Antibody Fv designs against a putative bacterial AMP-binding enzyme

The target is a putative AMP-binding enzyme from Bacteria; the sequence shown may be one domain of it.

Target sequence: MQQRRGDLAVMHPDGYIEVRDRMKDIIITNGENVSSIEVEQCLYRHEAVLECAVIAVPHAKRGEVPKAFVTLKENAQVTEQELIQFCRHQIAAFKCPTTIEFTTLPKTSTGKIQKYLLREKEWIGFEKRIYGG

Starting antibody, heavy chain (H:) and light chain (L:), each numbered sequentially: VH: DVQLQESGPSLVKPSQTLSLTCSVTGDSKRRRLQSWIRKFPGNRLEYMGYVDVDGDPDYNPSLKSRISITRDTSKNQYYLDLNSVTTEDTATYYCANGIAFYWGQGTLVTVSA VL: DIVLTQSPATLSVTPGNSVSLSCRASQSISNNLHWYQQKSHESPRLLIKYADQRNSGIPSRFRGRGRGTRFRLSINSVETEDFGMYFCQQSLMVPLTFGGGTKLEIK

Predicted starting complex, target first:
């Protein structure tokens, strides 16, 4: 049995089910792995969030850190700091977004959120490898 | 610097499959989309689609039933297959890296009987 | 799909003069617009990324501006090497789309 989307799963022959993230969903901050999917799921719990995407962005000391891009529901109001604090109550501090941008999210031809377009913009002027994006 | 080179046939008959290869050199560790773009006679450019770092493709809806973009990461090669070609598929085909910031040299493919 | 309309289709200029090329998007794309030059028998060359950022190695006579739906590429004091095709491209939505191009030719 295999489950797709942000929560990839694999059934091994012995019946063990392994949940895997895709490489494009992994953020490496200060040497630690952060699942962008985990952070997105946290943000989706907030009533103001219509859509979100979390990517890695450059950070001078930590190499890369999570940044969230959020579309709010109609007439919803929430600040960047309120959403960051919301995440801090639910997941480890190093996993939380360091910044949040409120914007319309880019889409694939099928309507899915396309994170690569966000990454390309945030990494202008950097020549290093982008892992997880 | 990233360098891209297209290879494949320059002449394909109608109803056949056009198959091209893109060989990528340079910083192969970068996590970038690999895409195909074509330029028709008359200078019209069309984005055909891409394959991402996990091997997931996304295709231009105008080509969705005919196109396949795949990869071989061990060779750092990317492949375009376009099925059931017609003379309207005559174009110069480019592979591209990222959001088309880096382009190959292009290869002219003529579709004629 | 996001449609990009370039005008004029052809622009004739005497070297030394300045020109401005137009690209209009069918919907707002913020600053997600890029400019390319393509000379005969060459692949496209990136000039400007994200509306106004010159790519590495691009002469300062090339300037981009615009946001939303209206964008322009200016070339001050056109040189003989600048003649060729110019394309705009958007990167807000997949599929990525290109304008129809402007041919810059010697008057």
């Amino acid at each position: 049995m295999q489950q797709r989307r942000g929560d990839l799963a694999v059934m091994h022959p012995d019946g063990y089910i392994e949940v895997r993230d895709r490489m494009k969903d992994i953020i490496i901050t200060n040497g630690e792995n952060v699942s962008s999917i985990e952070v997105e799921q946290c943000l989706y719990r907030h009533e103001a969030v219509l859509e979100c995407a979390v990517i890695a962005v450059p950070h001078a000391k930590r190499g890369e850190v999570p940044k969230a891009f959020v579309t709010l529901k109609e007439n919803a109001q929430v600040t960047e700091q309120e959403l960051i604090q919301f995440c801090r109550h639910q997941i480890a501090a190093f996993k939380c977004p360091t910044t949040i941008e409120f914007t319309t999210l880019p889409k694939t031809s099928t309507g899915k959120i396309q994170k690569y377009l966000l990454r390309e913009k945030e990494w202008i002027g950097f020549e290093k490898r982008i892992y997880g994006g | 610097d990233v360098q891209l080179q297209e290879s494949g046939p320059s002449l394909v008959k109608p109803s056949q499959t056009l198959s091209l290869t893109c060989s990528v050199t340079g910083d192969s560790k970068r996590r970038r989309l690999q895409s195909w773009i074509r330029k028709f006679p008359g200078n019209r450019l069309e984005y055909m689609g891409y394959v991402d770092v996990d091997g997931d493709p996304d295709y231009n809806p105008s080509l969705k039933s005919r196109i396949s973009i795949t990869r071989d990461t061990s060779k750092n090669q990317y492949y375009l297959d376009l099925n059931s070609v017609t003379t309207e598929d005559t174009a110069t085909y480019y592979c591209a890296n990222g959001i088309a910031f880096y382009w190959g040299q292009g290869t002219l493919v003529t579709v004629s009987a | 799909d996001i449609v990009l309309t370039q005008s004029p289709a052809t622009l004739s200029v005497t070297p030394g003069n300045s020109v401005s090329l137009s690209c209009r998007a069918s919907q707002s794309i913020s600053n997600n617009l890029h400019w390319y030059q393509q000379k005969s028998h060459e692949s496209p060359r990136l000039l400007i990324k994200y509306a106004d950022q010159r790519n590495s190695g691009i002469p300062s006579r090339f300037r981009g501006r615009g946001r939303g739906t209206r964008f322009r590429l200016s070339i001050n004091s056109v040189e003989t090497e600048d003649f060729g095709m110019y394309f705009c491209q958007q990167s807000l939505m997949v599929p990525l789309t290109f304008g129809g191009g402007t041919k810059l030719e010697i008057k």

No laboratory measurements stand behind what follows: the structures and the effects on binding are all computed predictions.

Trial 1. The replacement is H:G98K, in CDR-H3. I'd call H:G98K a clear loser for predicted binding to the target, by a large margin, and the starting design remains the current lead. Gly98 only grazes the target's Tyr116, and the model finds no reliable placement for the lysine. A long, charged side chain may simply be too much for a spot that held no side chain at all.

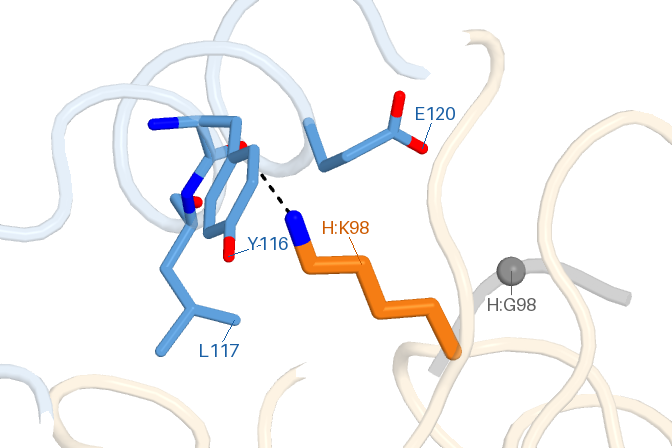
Close-up of H:G98K with target residues Tyr116, Leu117 and Glu120; the old side chain is gray, the new one orange and the target blue. In every panel, a dashed line is a polar contact in that particular model; the discussion ignores those that don't recur across predictions.

Trial 2. The replacement is L:L92W, in CDR-L3. According to the prediction, L:L92W makes the binder much better at holding the target, and it becomes the current lead. Leu92 lightly touches Pro106, Lys107 and Leu117; Trp92 lightly touches Thr104, Pro106 and Leu117, while neighboring L:Val94 now packs against Tyr116. The larger aromatic surface probably suits this proline-containing loop, though the contacts at 92 itself change little.

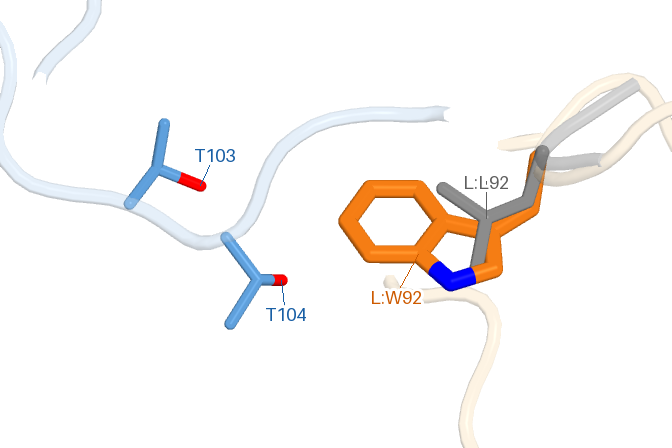
Close-up of L:L92W with target residues Thr103 and Thr104.

Trial 3. Three replacements come together: H:L33I in CDR-H1, H:I99H in CDR-H3 and L:Y50Q in CDR-L2. In this binder, the trio is predicted to reduce binding greatly, so the lead stands. Before the change, H:Leu33 and H:Ile99 pack on Tyr116, H:Ile99 also meets Glu120, and L:Tyr50 packs on Lys121 and Ile124 and hydrogen-bonds to the Lys121 backbone. None of the new side chains is placed reliably, so the contacts cannot say which one does the harm.

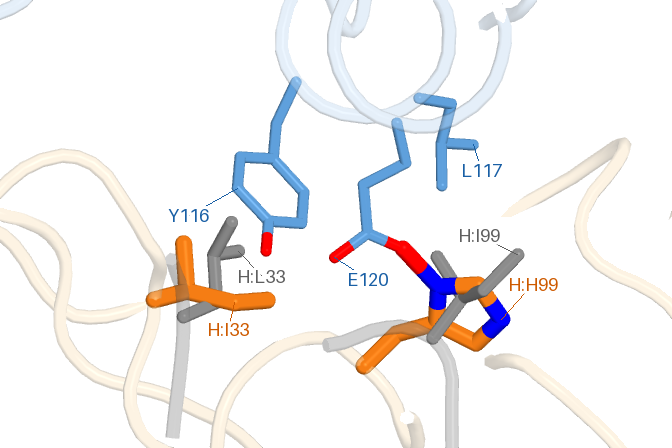
Close-up of H:I99H and H:L33I with target residues Tyr116, Leu117 and Glu120.

Trial 4. The replacement is L:L96K, in CDR-L3. What the L:L96K variant does to predicted binding, relative to the current lead, is reduce it severely, and it is dropped. Leu96 lightly touches Tyr116 and Leu117, whereas Lys96 lightly touches Gln114. Elsewhere, H:Val53 no longer packs on Met23, H:Asp54 loses its salt bridge with Lys24, and L:Val94 leaves Tyr116. A likely reason is that a charged lysine is a poor substitute for leucine beside largely hydrophobic neighbors.

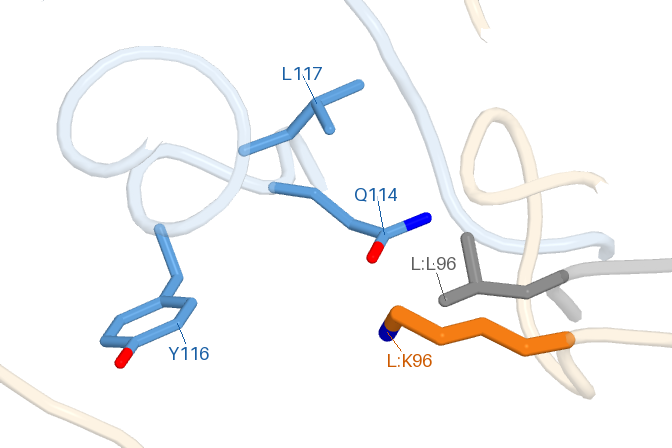
Close-up of L:L96K with target residues Gln114, Tyr116 and Leu117.

Trial 5. The replacements are H:I99V in CDR-H3, L:N31Y in CDR-L1 and L:Y50F in CDR-L2. The predicted effect of this combination on binding is strongly detrimental, and the lead is unchanged. It alters H:Ile99's packing on Tyr116 and Glu120, L:Asn31's hydrogen bond to Lys121, and L:Tyr50's contacts with Lys121 and Ile124. Phenylalanine lacks the hydroxyl needed for tyrosine's hydrogen bond, which may contribute, but the new side chains have no dependable placement and the three effects cannot be separated.

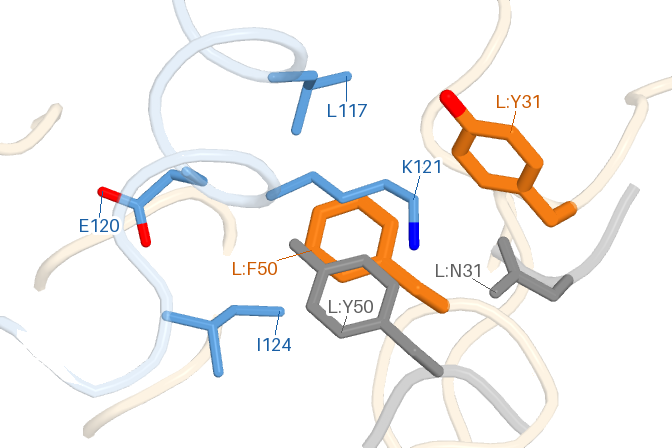
Close-up of L:Y50F and L:N31Y with target residues Leu117, Glu120, Lys121 and Ile124.

Trial 6. The replacement is H:D56S, in CDR-H2. I'd call H:D56S a heavy loser for predicted binding to the target, and it is not kept. Asp56 forms salt bridges with Arg22 and Lys24; Ser56 only brushes Lys24. The binder shifts, and H:Arg30 picks up a salt bridge with Glu120 and contacts with Trp123, while H:Val53 loses its packing on Met23 and Lys24. Serine has no charge to offer two basic residues, which plausibly explains the drop.

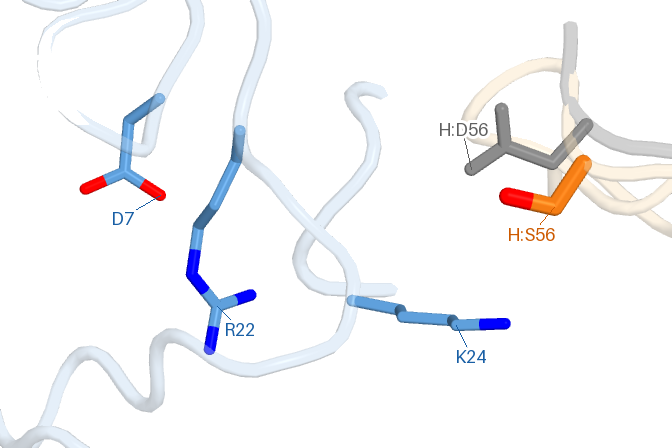
Close-up of H:D56S with target residues Asp7, Arg22 and Lys24.

Trial 7. The replacements are H:R32N in CDR-H1, with H:D54E and H:D58M in CDR-H2. According to the prediction, this set makes the binder much worse at holding the target, so the lead stays put. Arg32 forms a salt bridge with Glu120; Asp54 packs on Arg22 and Met23, hydrogen-bonds to the Met23 and Lys24 backbone and pairs with Lys24's charge; Asp58 lightly touches Thr108 and Gln114. Asparagine gives up the charge facing Glu120, a possible factor, but the new side chains are not reliably placed.

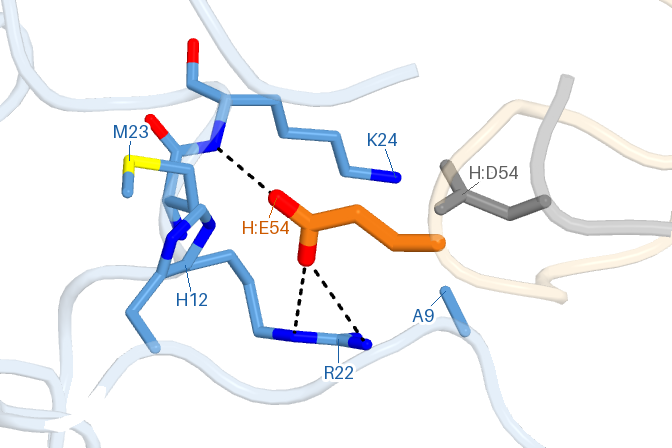
Close-up of H:D54E with target residues Ala9, His12, Arg22, Met23 and Lys24.

Trial 8. The replacements are H:V53S and H:D58E in CDR-H2, and L:S30D in CDR-L1. In this binder, the trio is predicted to boost binding, and all three replacements join L:L92W in the current lead. Ser53 keeps only a light touch on Met23 where valine packed on Met23 and Lys24. Glu58 packs on Thr108 and forms a salt bridge with Lys112, and Asp30 grazes Lys121. H:Arg30 also gains contacts with Ile26 and Ile28 and a salt bridge with Glu64. Glutamate's extra length may help it reach Lys112, but the trial does not isolate its contribution.

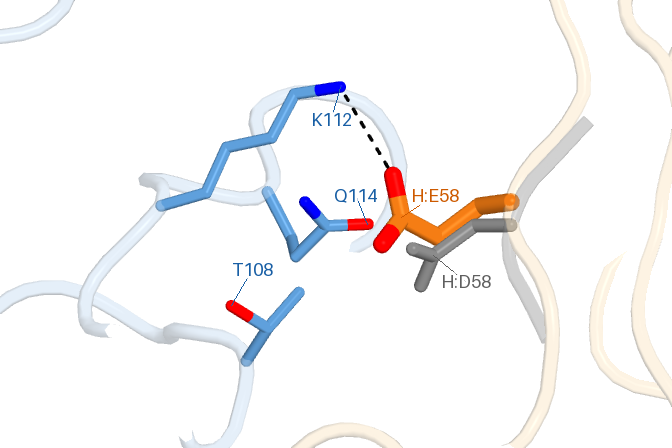
Close-up of H:D58E with target residues Thr108, Lys112 and Gln114.

Trial 9. The replacements are H:L33I in CDR-H1, L:D30N in CDR-L1 and L:W92L in CDR-L3. What this variant does to predicted binding, relative to the current lead, is reduce it greatly, and it is set aside. Ile33 still packs on Tyr116, and Asn30 trades a light touch on Lys121 for light touches on Thr103 and Thr104. Trp92 packs on Thr104, Leu105 and Pro106; Leu92 keeps only Pro106. The binder shifts, and H:Arg30 loses Ile26 and Ile28. Leucine's smaller surface may matter, though it shares the blame with two other changes.

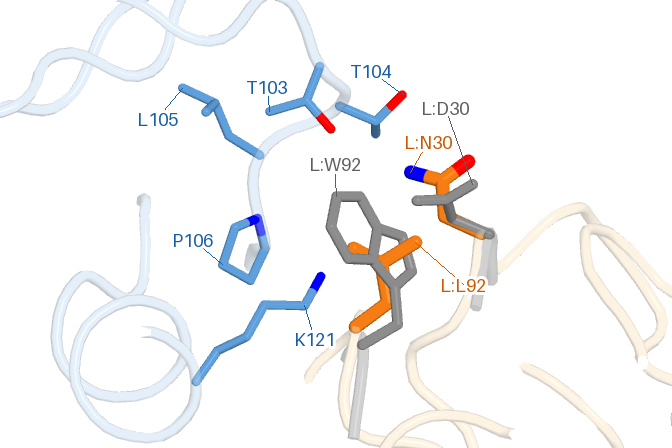
Close-up of L:W92L and L:D30N with target residues Thr103, Thr104, Leu105, Pro106 and Lys121.

Trial 10. The replacements are H:R30T and H:R31S in CDR-H1, and L:W92L in CDR-L3. The predicted effect of the set on binding is strongly detrimental, and the lead holds. Both arginines hydrogen-bond to the Ile26 backbone and form salt bridges with Glu64. Thr30 has no steady contact, and Ser31 only grazes Tyr116 and Arg129. Leu92 again packs on Pro106 alone, and the binder shifts. Losing two positive charges opposite Glu64 is a plausible cause, but not a separable one.

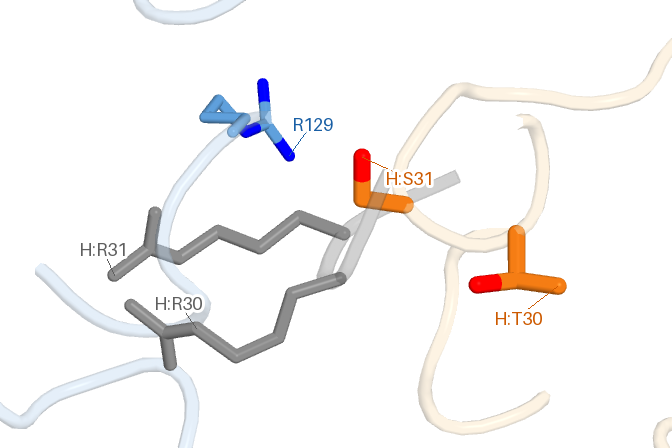
Close-up of H:R31S and H:R30T with target residue Arg129, the old binder laid onto the new pose.

Trial 11. The replacements are H:K29G in CDR-H1, H:D52Y in CDR-H2 and L:Q53T in CDR-L2. I'd call this combination a loser for predicted binding to the target, and it goes no further. Lys29's packing on Glu127 and Gly133 disappears, as does Gln53's light touch on Ile124. Asp52 has a salt bridge with Lys24; Tyr52 packs on Tyr116 and Arg119 instead. H:Arg32 gains a salt bridge with Glu120, but H:Arg30 and H:Arg31 lose Ile26. Tyrosine cannot replace aspartate's charge near Lys24, which may be part of the cost.

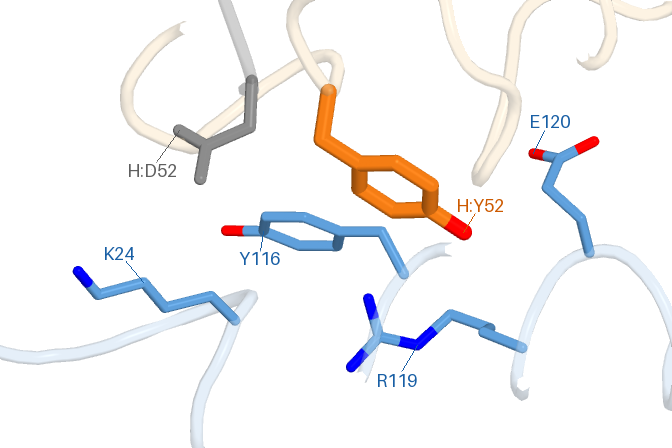
Close-up of H:D52Y with target residues Lys24, Tyr116, Arg119 and Glu120.

Trial 12. The replacements are H:R30F in CDR-H1, L:Y50F in CDR-L2 and L:V94T in CDR-L3. According to the prediction, they make the binder much worse at holding the target, and the lead is retained. Phe30 has no steady contact, so arginine's links to Ile26 and Glu64 vanish. Phe50 still packs on Lys121 and Ile124 but drops the hydrogen bond. Thr94 keeps its backbone pairing with Lys107 and Ser109. The binder shifts, and H:Arg31 also loses Glu64. Phenylalanine's lack of charge at position 30 is one likely contributor.

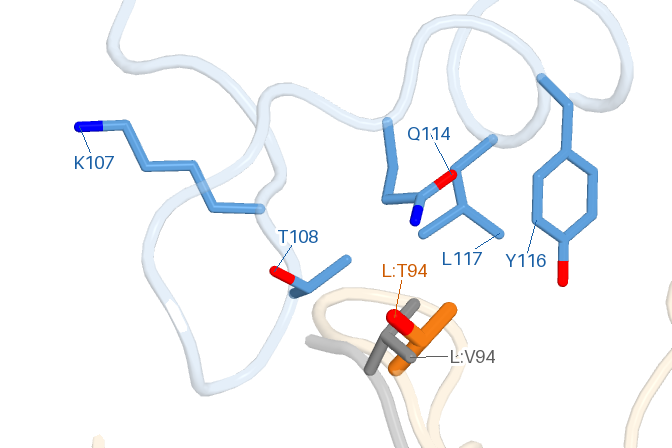
Close-up of L:V94T with target residues Lys107, Thr108, Gln114, Tyr116 and Leu117.

Trial 13. The replacements are H:D56E in CDR-H2, with L:W92K and L:L96V in CDR-L3. In this binder, the trio is predicted to reduce binding by a wide margin, so it is discarded. Glu56 retains the salt bridges with Arg22 and Lys24. Lys92 exchanges tryptophan's packing for hydrogen bonds to Thr103 and Thr104, and Val96 loses leucine's light contacts. The binder shifts, and H:Arg30 loses Ile26, Ile28 and Glu64. Lysine's lack of an aromatic surface may count against it, but the changes are confounded.

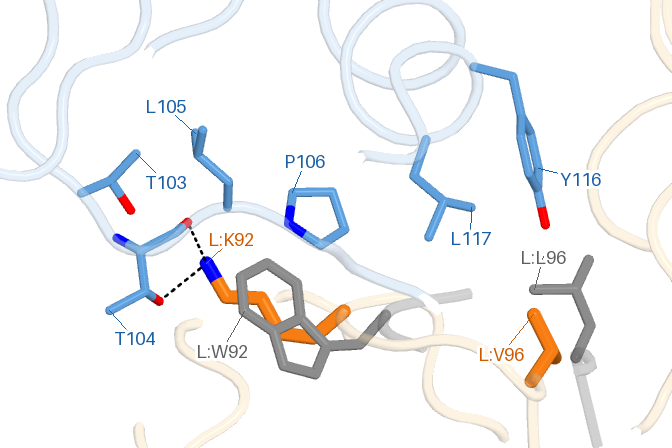
Close-up of L:W92K and L:L96V with target residues Thr103, Thr104, Leu105, Pro106, Tyr116 and Leu117.

Trial 14. The replacement is L:S91F, in CDR-L3. What the L:S91F variant does to predicted binding, relative to the current lead, is reduce it severely, and it is rejected. Serine and phenylalanine alike only graze Leu117. The differences lie nearby: L:Trp92 loses its packing on Leu105 and Pro106, and H:Asp54 loses its salt bridge with Lys24. The bulk of phenylalanine perhaps disturbs the neighboring tryptophan.

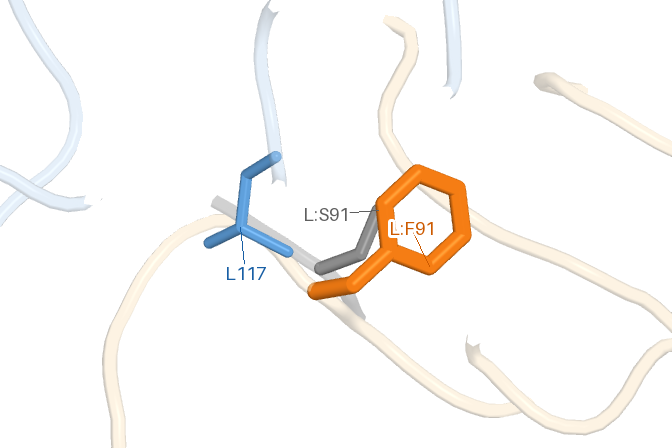
Close-up of L:S91F with target residue Leu117.

Trial 15. The replacements are H:S28W in CDR-H1, H:G98R in CDR-H3 and L:W92T in CDR-L3. The predicted effect of the three on binding is detrimental, and the lead remains. Trp28 loses serine's faint touch on Arg129. Arg98 gains salt bridges with Glu120 and Glu127, where glycine had no steady contact. Thr92 only brushes Pro106, Lys107 and Leu117, and H:Ile99 no longer packs on Tyr116. Threonine's small size may forfeit tryptophan's packing, a loss the new charge pairs do not visibly repay.

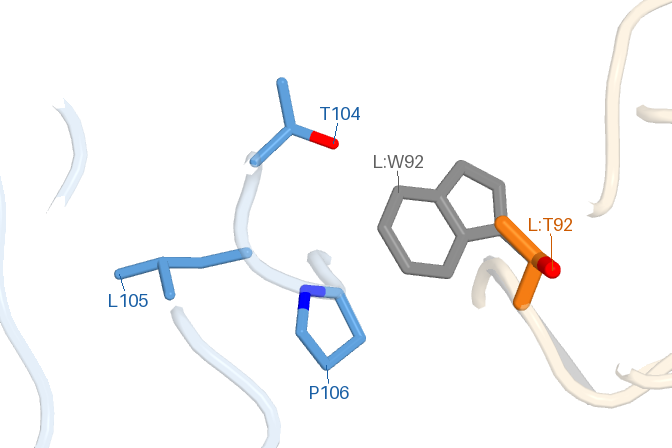
Close-up of L:W92T with target residues Thr104, Leu105 and Pro106.

Trial 16. The replacement is H:Y102D, in CDR-H3. I'd call H:Y102D a loser for predicted binding to the target, and it is not carried forward. Tyr102 lightly touches Glu127; Asp102 has no steady contact. H:Arg32 gains a salt bridge with Glu120, but H:Arg30 and H:Arg31 lose their hydrogen bonds to the Ile26 backbone. Putting a negative charge near Glu127 is probably unfavorable.

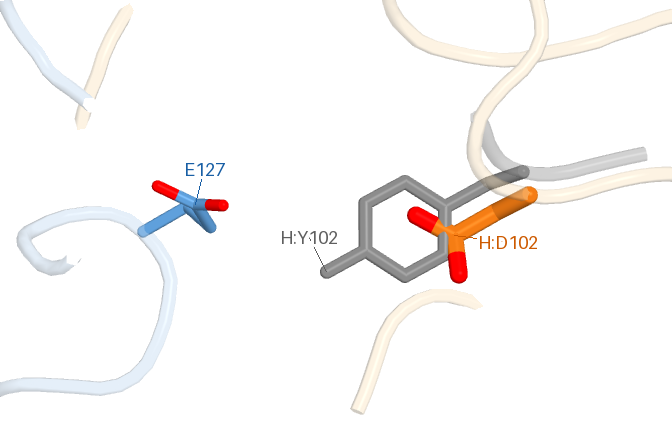
Close-up of H:Y102D with target residue Glu127.

Trial 17. The replacements are H:S28A and H:R31S in CDR-H1, and L:Y50S in CDR-L2. According to the prediction, the set makes the binder much worse at holding the target, and the lead is unchanged. Ala28 loses a faint touch on Arg129. Ser31 gives up arginine's salt bridge with Glu64 and its hydrogen bonds to the Ile26 and Gly132 backbone. Ser50 only grazes Lys121 and Ile124. The binder shifts, and H:Arg30 loses Glu64 too. Serine's small, uncharged side chain cannot stand in for arginine, a likely part of the loss.

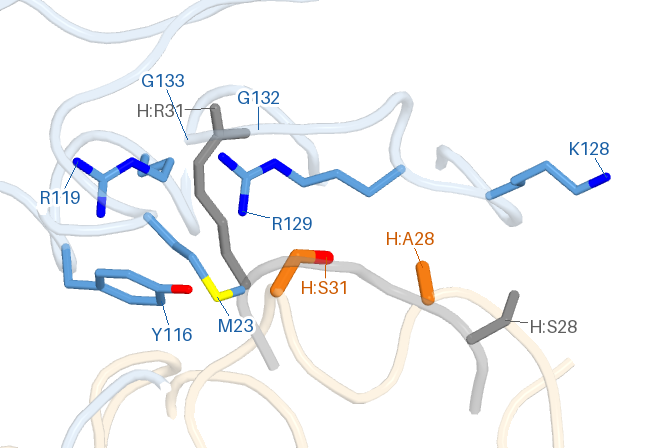
Close-up of H:R31S and H:S28A with target residues Met23, Tyr116, Arg119, Lys128, Arg129, Gly132 and Gly133.

The overall best is the design from trial 8, carrying L:L92W, H:V53S, H:D58E and L:S30D, and it is predicted to bind much better than the start: VH: DVQLQESGPSLVKPSQTLSLTCSVTGDSKRRRLQSWIRKFPGNRLEYMGYVDSDGDPEYNPSLKSRISITRDTSKNQYYLDLNSVTTEDTATYYCANGIAFYWGQGTLVTVSA VL: DIVLTQSPATLSVTPGNSVSLSCRASQSIDNNLHWYQQKSHESPRLLIKYADQRNSGIPSRFRGRGRGTRFRLSINSVETEDFGMYFCQQSWMVPLTFGGGTKLEIK

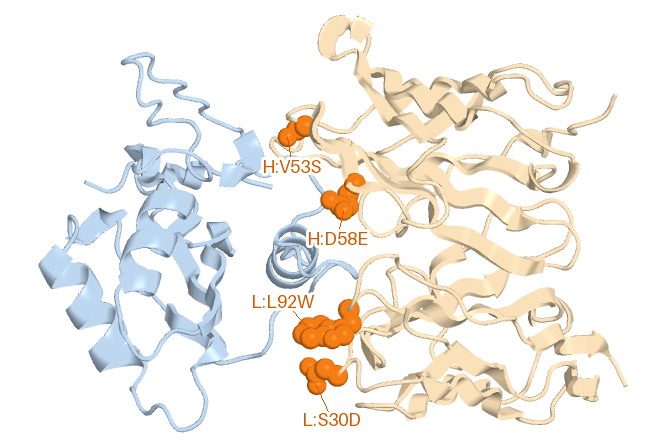
The whole final complex, with the target pale blue, the binder pale orange and the side chains that differ from the start shown as orange spheres.

What this target wants, as far as the predictions favor anything, is charge matched to charge around a hydrophobic center. Acidic side chains in CDR-H2 suit Arg22, Lys24 and Lys112. The evidence is firmest for aspartate at H:56, where serine fails alone; glutamate at H:58 arrived in a successful group. Arginines at H:30 and H:31 face Glu64 and the Ile26 backbone, and every set that removes either one is predicted to fare much worse, though always with other changes.

Around Tyr116, the predictions favor keeping H:Leu33 and H:Ile99 hydrophobic. At L:92, tryptophan beats leucine on its own, and leucine, lysine and threonine all appear in losing groups. L:Tyr50 is best kept, since phenylalanine, glutamine and serine each appear only in losing sets.

The clearest things to avoid, each tested alone, are lysine at H:98 or L:96, phenylalanine at L:91 and aspartate at H:102. A new salt bridge is no guarantee either: several losing variants gain one while giving up contacts elsewhere.